The binder covered a largely nonpolar patch on the 3'-5' exonuclease domain of Ribonuclease D from Psychromonas ingrahamii, formed by a strand, neighboring helices and loops with polar residues at the rim.

Target sequence: EIITTTAQLHDFIATLDGSPISLDTEFVRTRTYAANLGLLQISQNTQITLIDPIAVGDLSSFWQAIDNKNIILHASSEDLEIIRDHKGDLNFTLFDTQIACSFLNMGASLGYAKMVETLEAVIVDKGESRTDWCARPLSEKQINYAGVDVLYLQPCLEKLQQQLE

Starting sequence of the 82-residue minibinder: MRLKFLTPEQIEKLKKEGLHVYPDPEANIQIAFRKIGENRFDVWYSAKGIVEYLEEVDAPEEDLEELGKEVVERVREILARR

Predicted complex (target, then binder):
Amino acid sequence: EIITTTAQLHDFIATLDGSPISLDTEFVRTRTYAANLGLLQISQNTQITLIDPIAVGDLSSFWQAIDNKNIILHASSEDLEIIRDHKGDLNFTLFDTQIACSFLNMGASLGYAKMVETLEAVIVDKGESRTDWCARPLSEKQINYAGVDVLYLQPCLEKLQQQLE
Amino acid sequence: MRLKFLTPEQIEKLKKEGLHVYPDPEANIQIAFRKIGENRFDVWYSAKGIVEYLEEVDAPEEDLEELGKEVVERVREILARR
């Protein structure tokens, strides 16, 4: 469920296939404005996996594993900064559900929860979880919030792309 | 087409929110530049249901219309290979 060791990370990577990967990051910015990565969330084939980057330390095998994959994010600007900093490149195909919503005149900055409610008829809590994603242990609310943030990306993107076709 | 190109009014509304959209109906492509900082934009395109990231560019806002035309040509090449 949550990956905290290099061995667990390698086992998880072995499960990845060529299907789209939904991705989200949680981070804390310090007074120096650097983003400290606190959690990485992945969904593929309806399976949700969380990676604890603080516990694992070296995520290079994961970053290599997403090369040439189709990656789905929502409102990806800050996530891309973090990914570029940690991975070193953006060697994958990227889709952003917020941008897709904008092309359908749903606004330039539609939030994830509102998109999901509109497209999937599901009410998603906006996240009342703690904001310190680098503190350990993560609370149950933080874990649930983080998992939900990737769960609906692929079905929403599919509907958005169908409407844009 | 019955779709999905934004109208000039819709484009102006998005521009005020930091998303600069340049449709090209002849190519059936729309280019979007999302502001991520001073003279920094993420470049996206929409074409026949595909919505995909291309790159980050460093350009002043006044150059985006012409840059959009260049991006349309690159997207046409991308789509031709698919």
């Amino acid at each position: 469920e949550i990956i905290t060791t290099t061995a667990q990370l390698h086992d998880f990577i072995a499960t990845l296939d060529g299907s789209p990967i939904s991705l989200d990051t949680e981070f804390v910015r310090t007074r120096t404005y650097a983003a400290n990565l606190g959690l990485l969330q992945i969904s593929q084939n309806t399976q949700i996996t969380l990676i604890d980057p603080i516990a694992v330390g070296d995520l290079s095998s994961f970053w290599q594993a997403i090369d040439n994959k189709n990656i789905i994010l929502h409102a990806s600007s800050e996530d891309l900064e973090i990914i570029r900093d940690h991975k070193g490149d953006l060697n994958f195909t990227l889709f952003d559900t917020q941008i897709a919503c904008s092309f359908l005149n749903m606004g330039a900055s539609l939030g994830y929860a509102k998109m999901v409610e509109t497209l999937e008829a599901v009410i998603v809590d906006k996240g009342e979880s703690r904001t310190d994603w680098c503190a350990r242990p993560l609370s149950e609310k933080q874990i649930n919030y983080a998992g939900v943030d990737v769960l609906y990306l692929q079905p929403c993107l599919e509907k958005l792309q169908q409407q844009l076709e | 087409m019955r779709l999905k190109f934004l109208t000039p009014e819709q484009i102006e509304k998005l521009k005020k929110e930091g998303l600069h959209v340049y449709p090209d109906p002849e190519a059936n492509i729309q280019i979007a530049f999302r502001k991520i900082g001073e003279n920094r934009f993420d470049v996206w395109y929409s074409a026949k249901g595909i919505v995909e990231y291309l790159e980050e560019v460093d350009a002043p806002e006044e150059d985006l219309e012409e840059l959009g035309k260049e991006v349309v040509e690159r997207v046409r090449e991308i789509l031709a290979r698919r």

All structures were computed, and every binding outcome was a prediction drawn from a modeled interface, not a measurement. Each mutant was made from, and compared with, the best binder so far, called the working design.

Lys4→Leu + Leu14→Thr changed a peripheral loop lysine and a first-helix leucine that lay against target Gly107 and Ala108. The predicted change in binding was essentially none, and the pair was not kept. Thr14 reached only Ala108, while binder Glu17 shifted its hydrogen bond from the backbone of that alanine to target Ser109. Small losses and gains may have balanced.

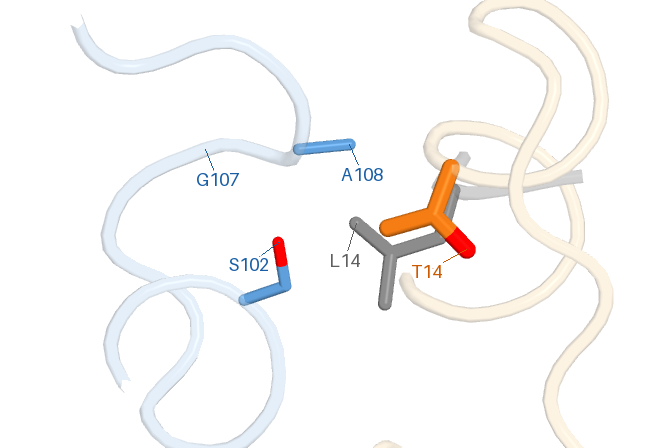
Leu14→Thr beside target Ser102, Gly107 and Ala108, with the old side chain gray, the new one orange and target residues blue. Throughout, dashed lines are the polar contacts of just the one model drawn; the description keeps to bonds found in a majority of the models.

Leu19→Ser + Val51→Ser replaced a leucine that grazed the target and a fourth-strand valine seated on target Ile99, Ala100 and Phe103. The expectation was that this greatly weakened binding. No reliable pose emerged. Serine probably suited the nonpolar seat poorly, although the two substitutions were not separated.

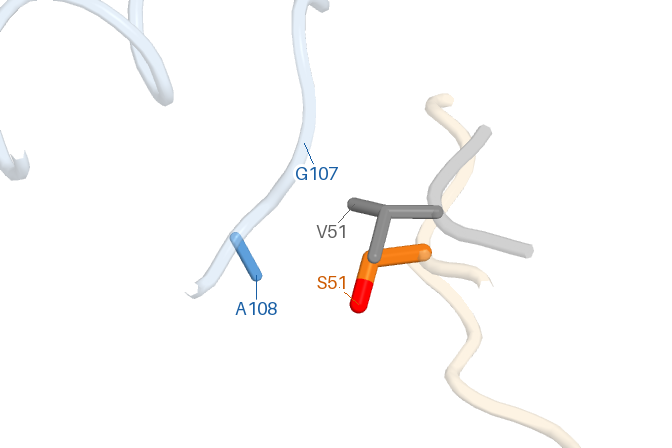
Val51→Ser with target Gly107 and Ala108, the old binder superimposed on the new pose.

Trp44→Tyr altered a third-strand residue that rested on target Leu94, Phe95, Asp96 and Ile99. Relative to the working design, it was predicted to favor complex formation, and it was carried forward. Tyr44 stayed against Asp96 and Ile99 and hydrogen-bonded to target Ser76 and Asp96, while binder Asp42 gained a hydrogen bond to target Ser77. A smaller ring may have fitted this polar margin better.

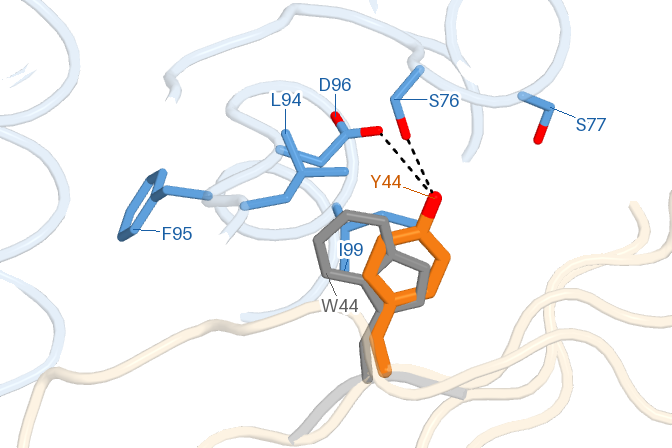
Trp44→Tyr among target Ser76, Ser77, Leu94, Phe95, Asp96 and Ile99.

In Gln30→Val + Tyr53→Gln, the original glutamine touched target Phe103. The tyrosine lay on target Leu80, Leu90 and Leu94, hydrogen-bonded to target Arg84 and paired its backbone with that of Leu94. Computed affinity decreased sharply. The binder could not be placed with confidence, plausibly because glutamine covered the leucines poorly, though Val30 may have contributed.

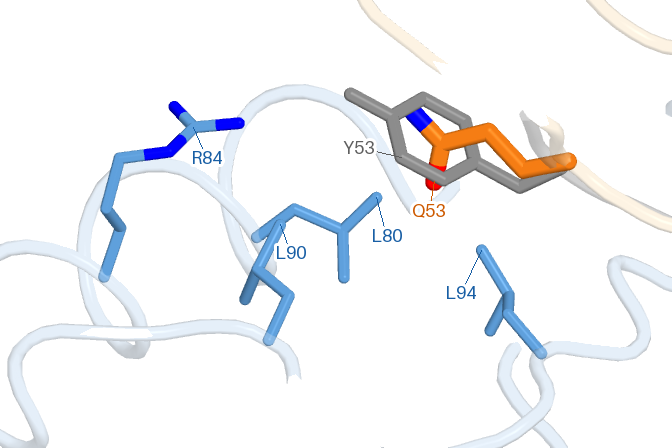
Tyr53→Gln with target Leu80, Arg84, Leu90 and Leu94.

Gln30→Phe + Tyr53→Leu changed the same positions, facing target Phe103 and the leucine cluster. The predicted effect on binding was a large decrease, again without a dependable pose. Nonpolar character alone may have been insufficient at position 53, or position 30 may have needed its glutamine.

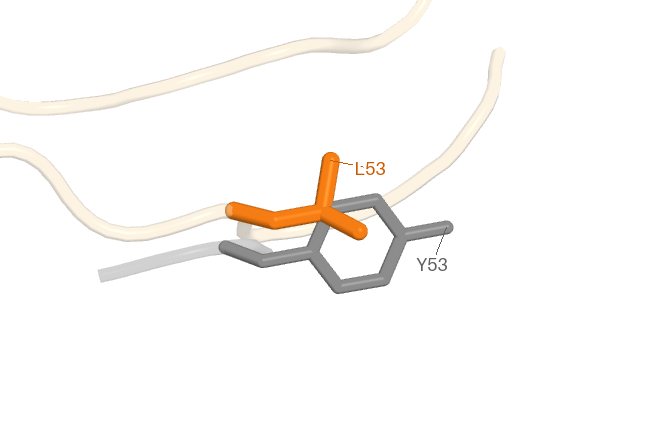
Tyr53→Leu, with the old binder overlaid on the new pose.

Gln10→Glu + Tyr44→Phe put a charge on a first-helix residue touching target Asn105 and removed the hydroxyl that bonded to target Ser76 and Asp96. The modeling suggested that the pair weakened binding severely. With the binding mode uncertain, contacts could not show which substitution was responsible.

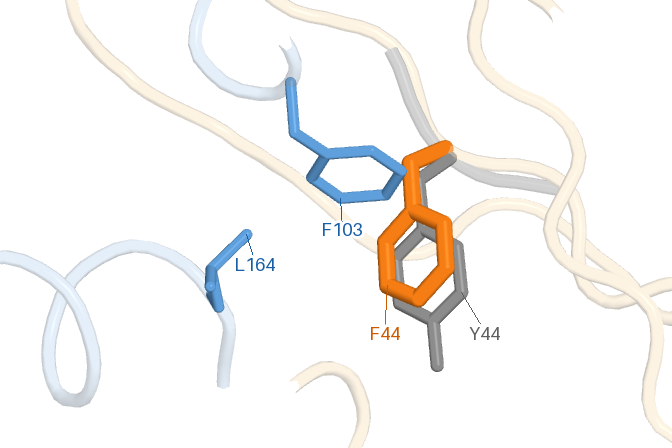
Tyr44→Phe with target Phe103 and Leu164, the old binder superimposed on the new pose.

Gly49→Gln + Val51→Tyr enlarged a loop glycine at the fringe of the interface and the valine seated on target Phe95, Ile99, Ala100 and Phe103. Compared with the working design, the pair seemed in the model to disfavor complex formation. Tyr51 lost Phe95 but kept the other partners, and Gln49 only skimmed the target. The ring may have been too bulky, or the loop may have needed the flexibility of glycine.

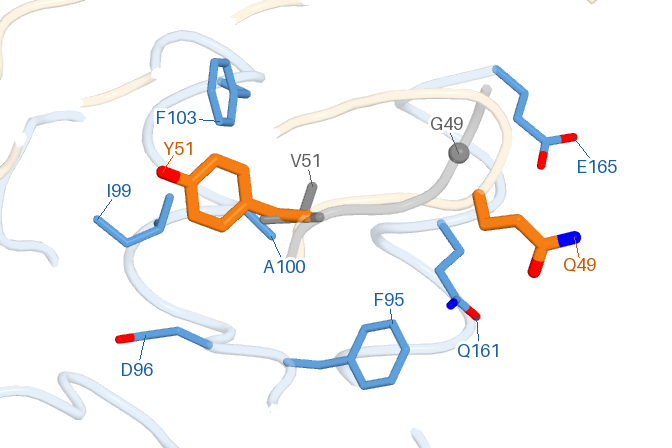
Val51→Tyr and Gly49→Gln near target Phe95, Ile99, Ala100, Phe103, Gln161 and Glu165.

Tyr44→Phe + Lys48→Arg removed the hydroxyl directed at target Ser76 and Asp96 and exchanged a loop lysine with no lasting contact. Predicted affinity increased, and this mutant became the working design. Phe44 still lay on target Asp96 and Ile99, and Arg48 only brushed target Glu165. Binder Arg34 now hydrogen-bonded to target Ser76 and touched Ser77, perhaps taking over the polar role of the hydroxyl. Neither substitution could be credited alone, but Phe44 was evidently tolerated.

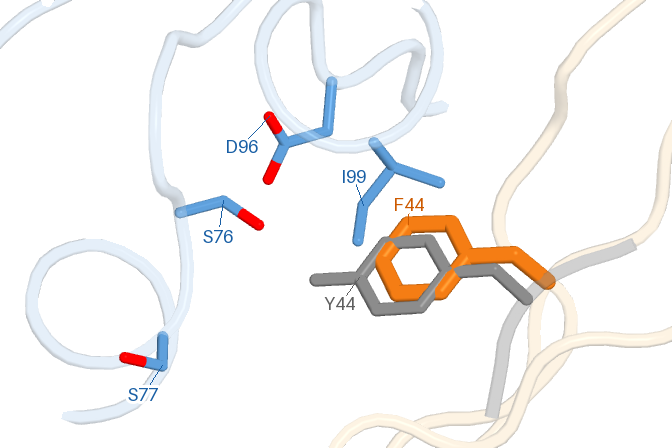
Tyr44→Phe beside target Ser76, Ser77, Asp96 and Ile99.

Leu3→Met + Gln10→Glu combined a loop position lacking a stable partner with the glutamine that rested on target Asn105. The computed change in binding was a steep decrease. No trustworthy pose was obtained, and suspicion fell on Glu10, which an earlier poor mutant had also carried.

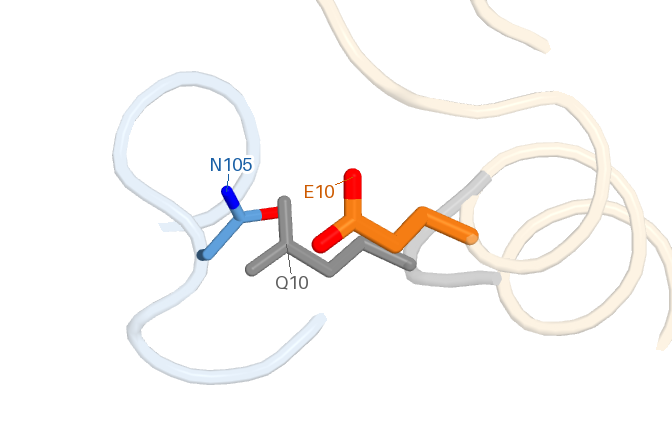
Gln10→Glu next to target Asn105.

Gln10→Glu alone exchanged the amide against target Asn105 for a carboxylate. It was expected to weaken binding greatly, and the placement of the binder was again uncertain. Glu10 was thus sufficient for the loss in this background. As the two side chains are similar in size, charge or hydrogen bonding was a likelier cause than bulk.

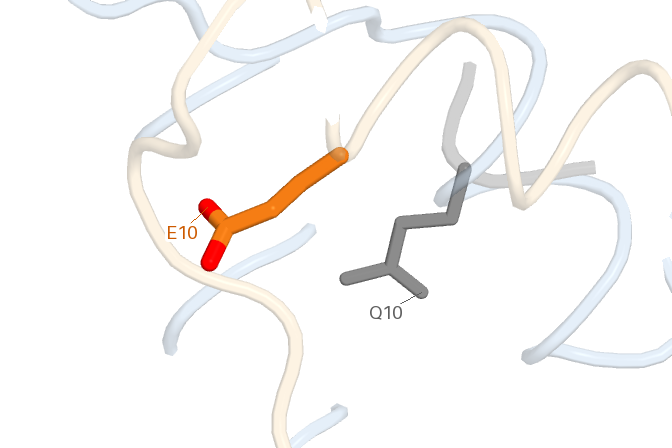
Gln10→Glu, with the old binder overlaid on the new pose.

Glu52→Gln + Tyr53→Trp altered fourth-strand neighbors, the first on target Thr93 and Phe95 and the second on the target's leucine cluster. The pair was predicted to leave complex formation about as it was, and it was not adopted. Both new residues kept those partners, and the backbone bond to target Leu94 persisted. The leucines apparently accepted either large aromatic ring, and the charge at position 52 seemed dispensable.

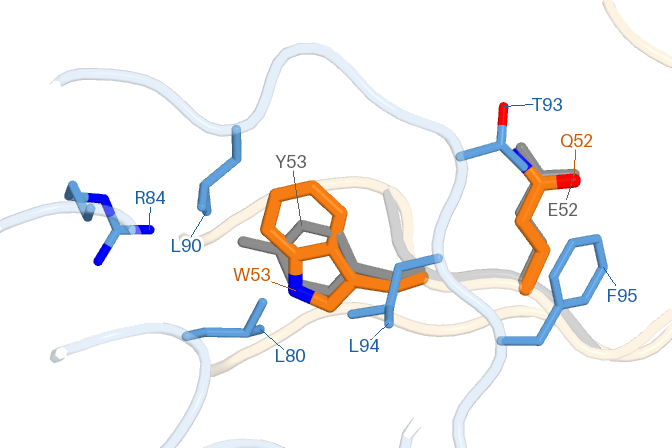
Tyr53→Trp and Glu52→Gln against target Leu80, Arg84, Leu90, Thr93, Leu94 and Phe95.

Arg34→Ile replaced a second-strand arginine that formed a salt bridge with target Asp96, hydrogen-bonded to target Ser76 and touched target Ser77 and Ile99. Modeled affinity fell far below that of the working design. Ile34 retained only Ile99, suggesting that this polar corner needed the reach and charged tip of arginine.

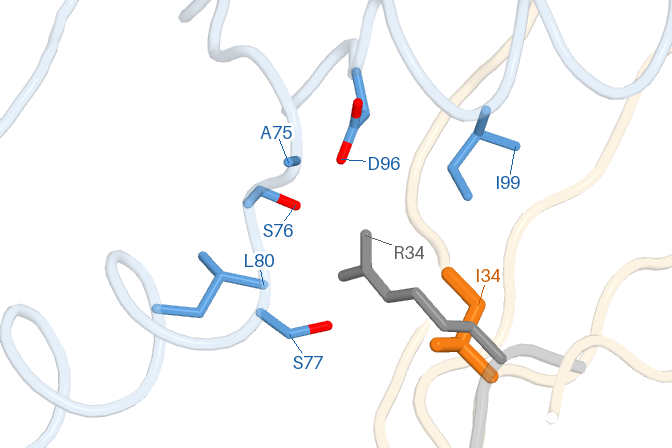
Arg34→Ile with target Ser76, Ser77, Asp96 and Ile99.

Lys4→Arg + Gln10→Thr changed a lysine in glancing contact with target Glu165 and the glutamine on target Asn105. The predicted result was a decrease in binding. Thr10 still touched Asn105, Arg4 reached target Leu104, and further packing appeared elsewhere, so the contacts did not explain the loss.

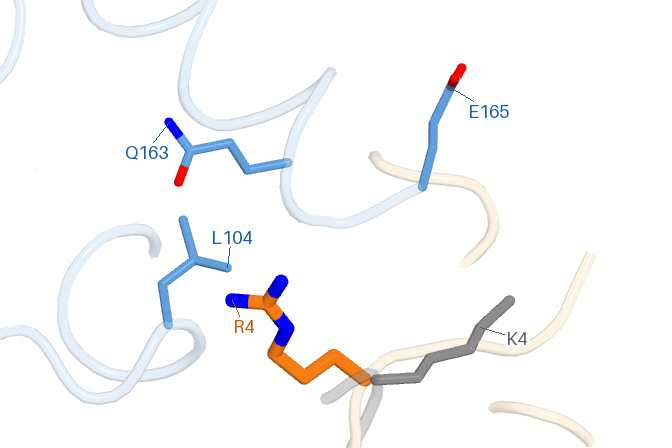
Lys4→Arg near target Leu104, Gln163 and Glu165.

Leu3→Met + Ile50→Asn replaced the unengaged loop leucine and a fourth-strand isoleucine that scarcely reached target Phe95 and Gln161. The prediction was that the pair strengthened binding, and both were carried forward. Asn50 hydrogen-bonded to Gln161, whereas Met3 only grazed target Leu164. The pairing of amides offered the likelier explanation, although Asn50 was not tested alone.

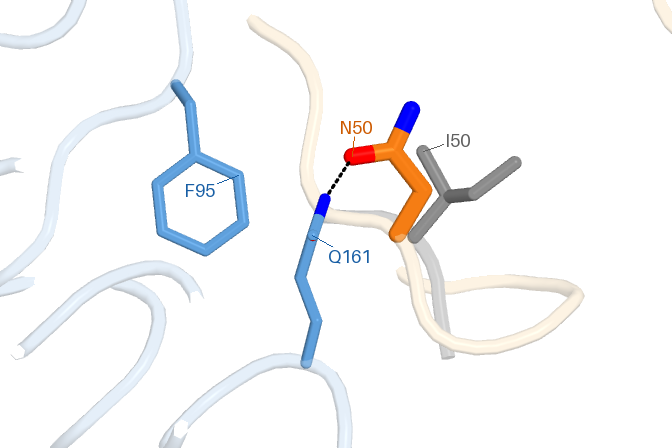
Ile50→Asn beside target Phe95 and Gln161.

Gln10→Glu + Glu65→Asp changed the glutamine on target Asn105 and a second-helix glutamate with no persistent target contact. Relative to the working design, modeled complex formation seemed unaffected, and the pair was not kept. Glu10 lay against Asn105 and hydrogen-bonded to it, while binder Leu14 reached target Ser102 and binder Glu17 bonded to the backbone of target Ala108. The earlier penalty for Glu10 therefore appeared to depend on context. Met3 and Asn50 may have steadied the interface enough to absorb it, though a role for Asp65 was not excluded.

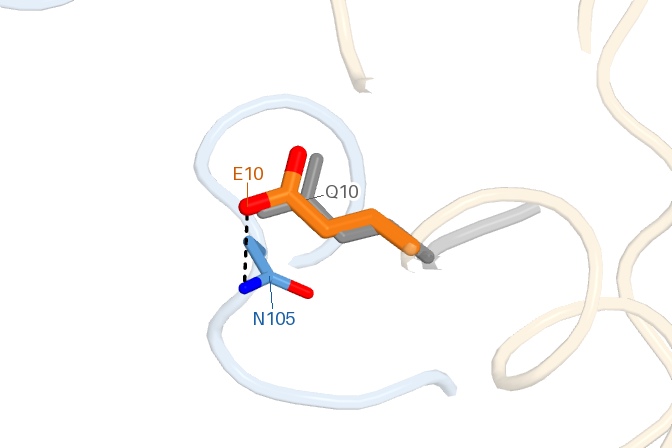
Gln10→Glu beside target Asn105.

The best design overall carried Leu3→Met + Trp44→Phe + Lys48→Arg + Ile50→Asn. It was predicted to bind far better than the starting design, with a confidently modeled interface.

Final sequence: MRMKFLTPEQIEKLKKEGLHVYPDPEANIQIAFRKIGENRFDVFYSARGNVEYLEEVDAPEEDLEELGKEVVERVREILARR

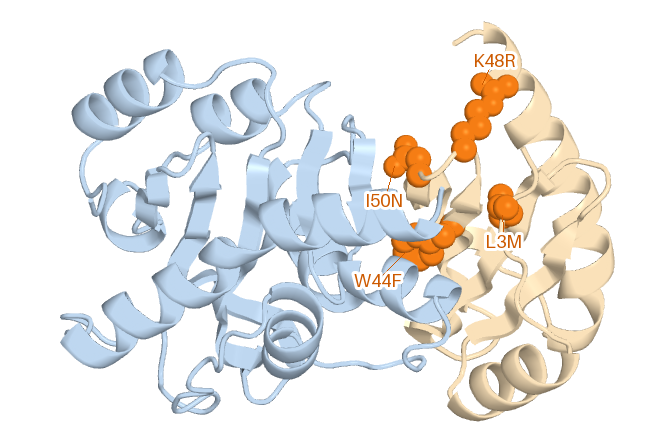
The whole final complex, with the target pale blue, the binder pale orange and side chains that differ from the start as orange spheres.

The predictions favored a binder strand paired with the backbone of target Leu94, presenting a compact nonpolar Val51 to target Phe95, Ile99, Ala100 and Phe103 and a large aromatic residue at position 53 to target Leu80, Leu90 and Leu94. Beside target Asp96 and Ser76, they favored Arg34 together with phenylalanine or tyrosine, in preference to tryptophan, at position 44. At the rim, the best design matched polar partners: binder Asn50 with target Gln161, binder Gln10 with target Asn105, and binder Glu56 with target Arg84.

The clearest changes to avoid were a short nonpolar replacement for Arg34 and glutamate at position 10, which was tolerated in only one background. Serine or tyrosine at position 51 and glutamine or leucine at position 53 were also predicted to be unfavorable, although each was seen only alongside a second substitution.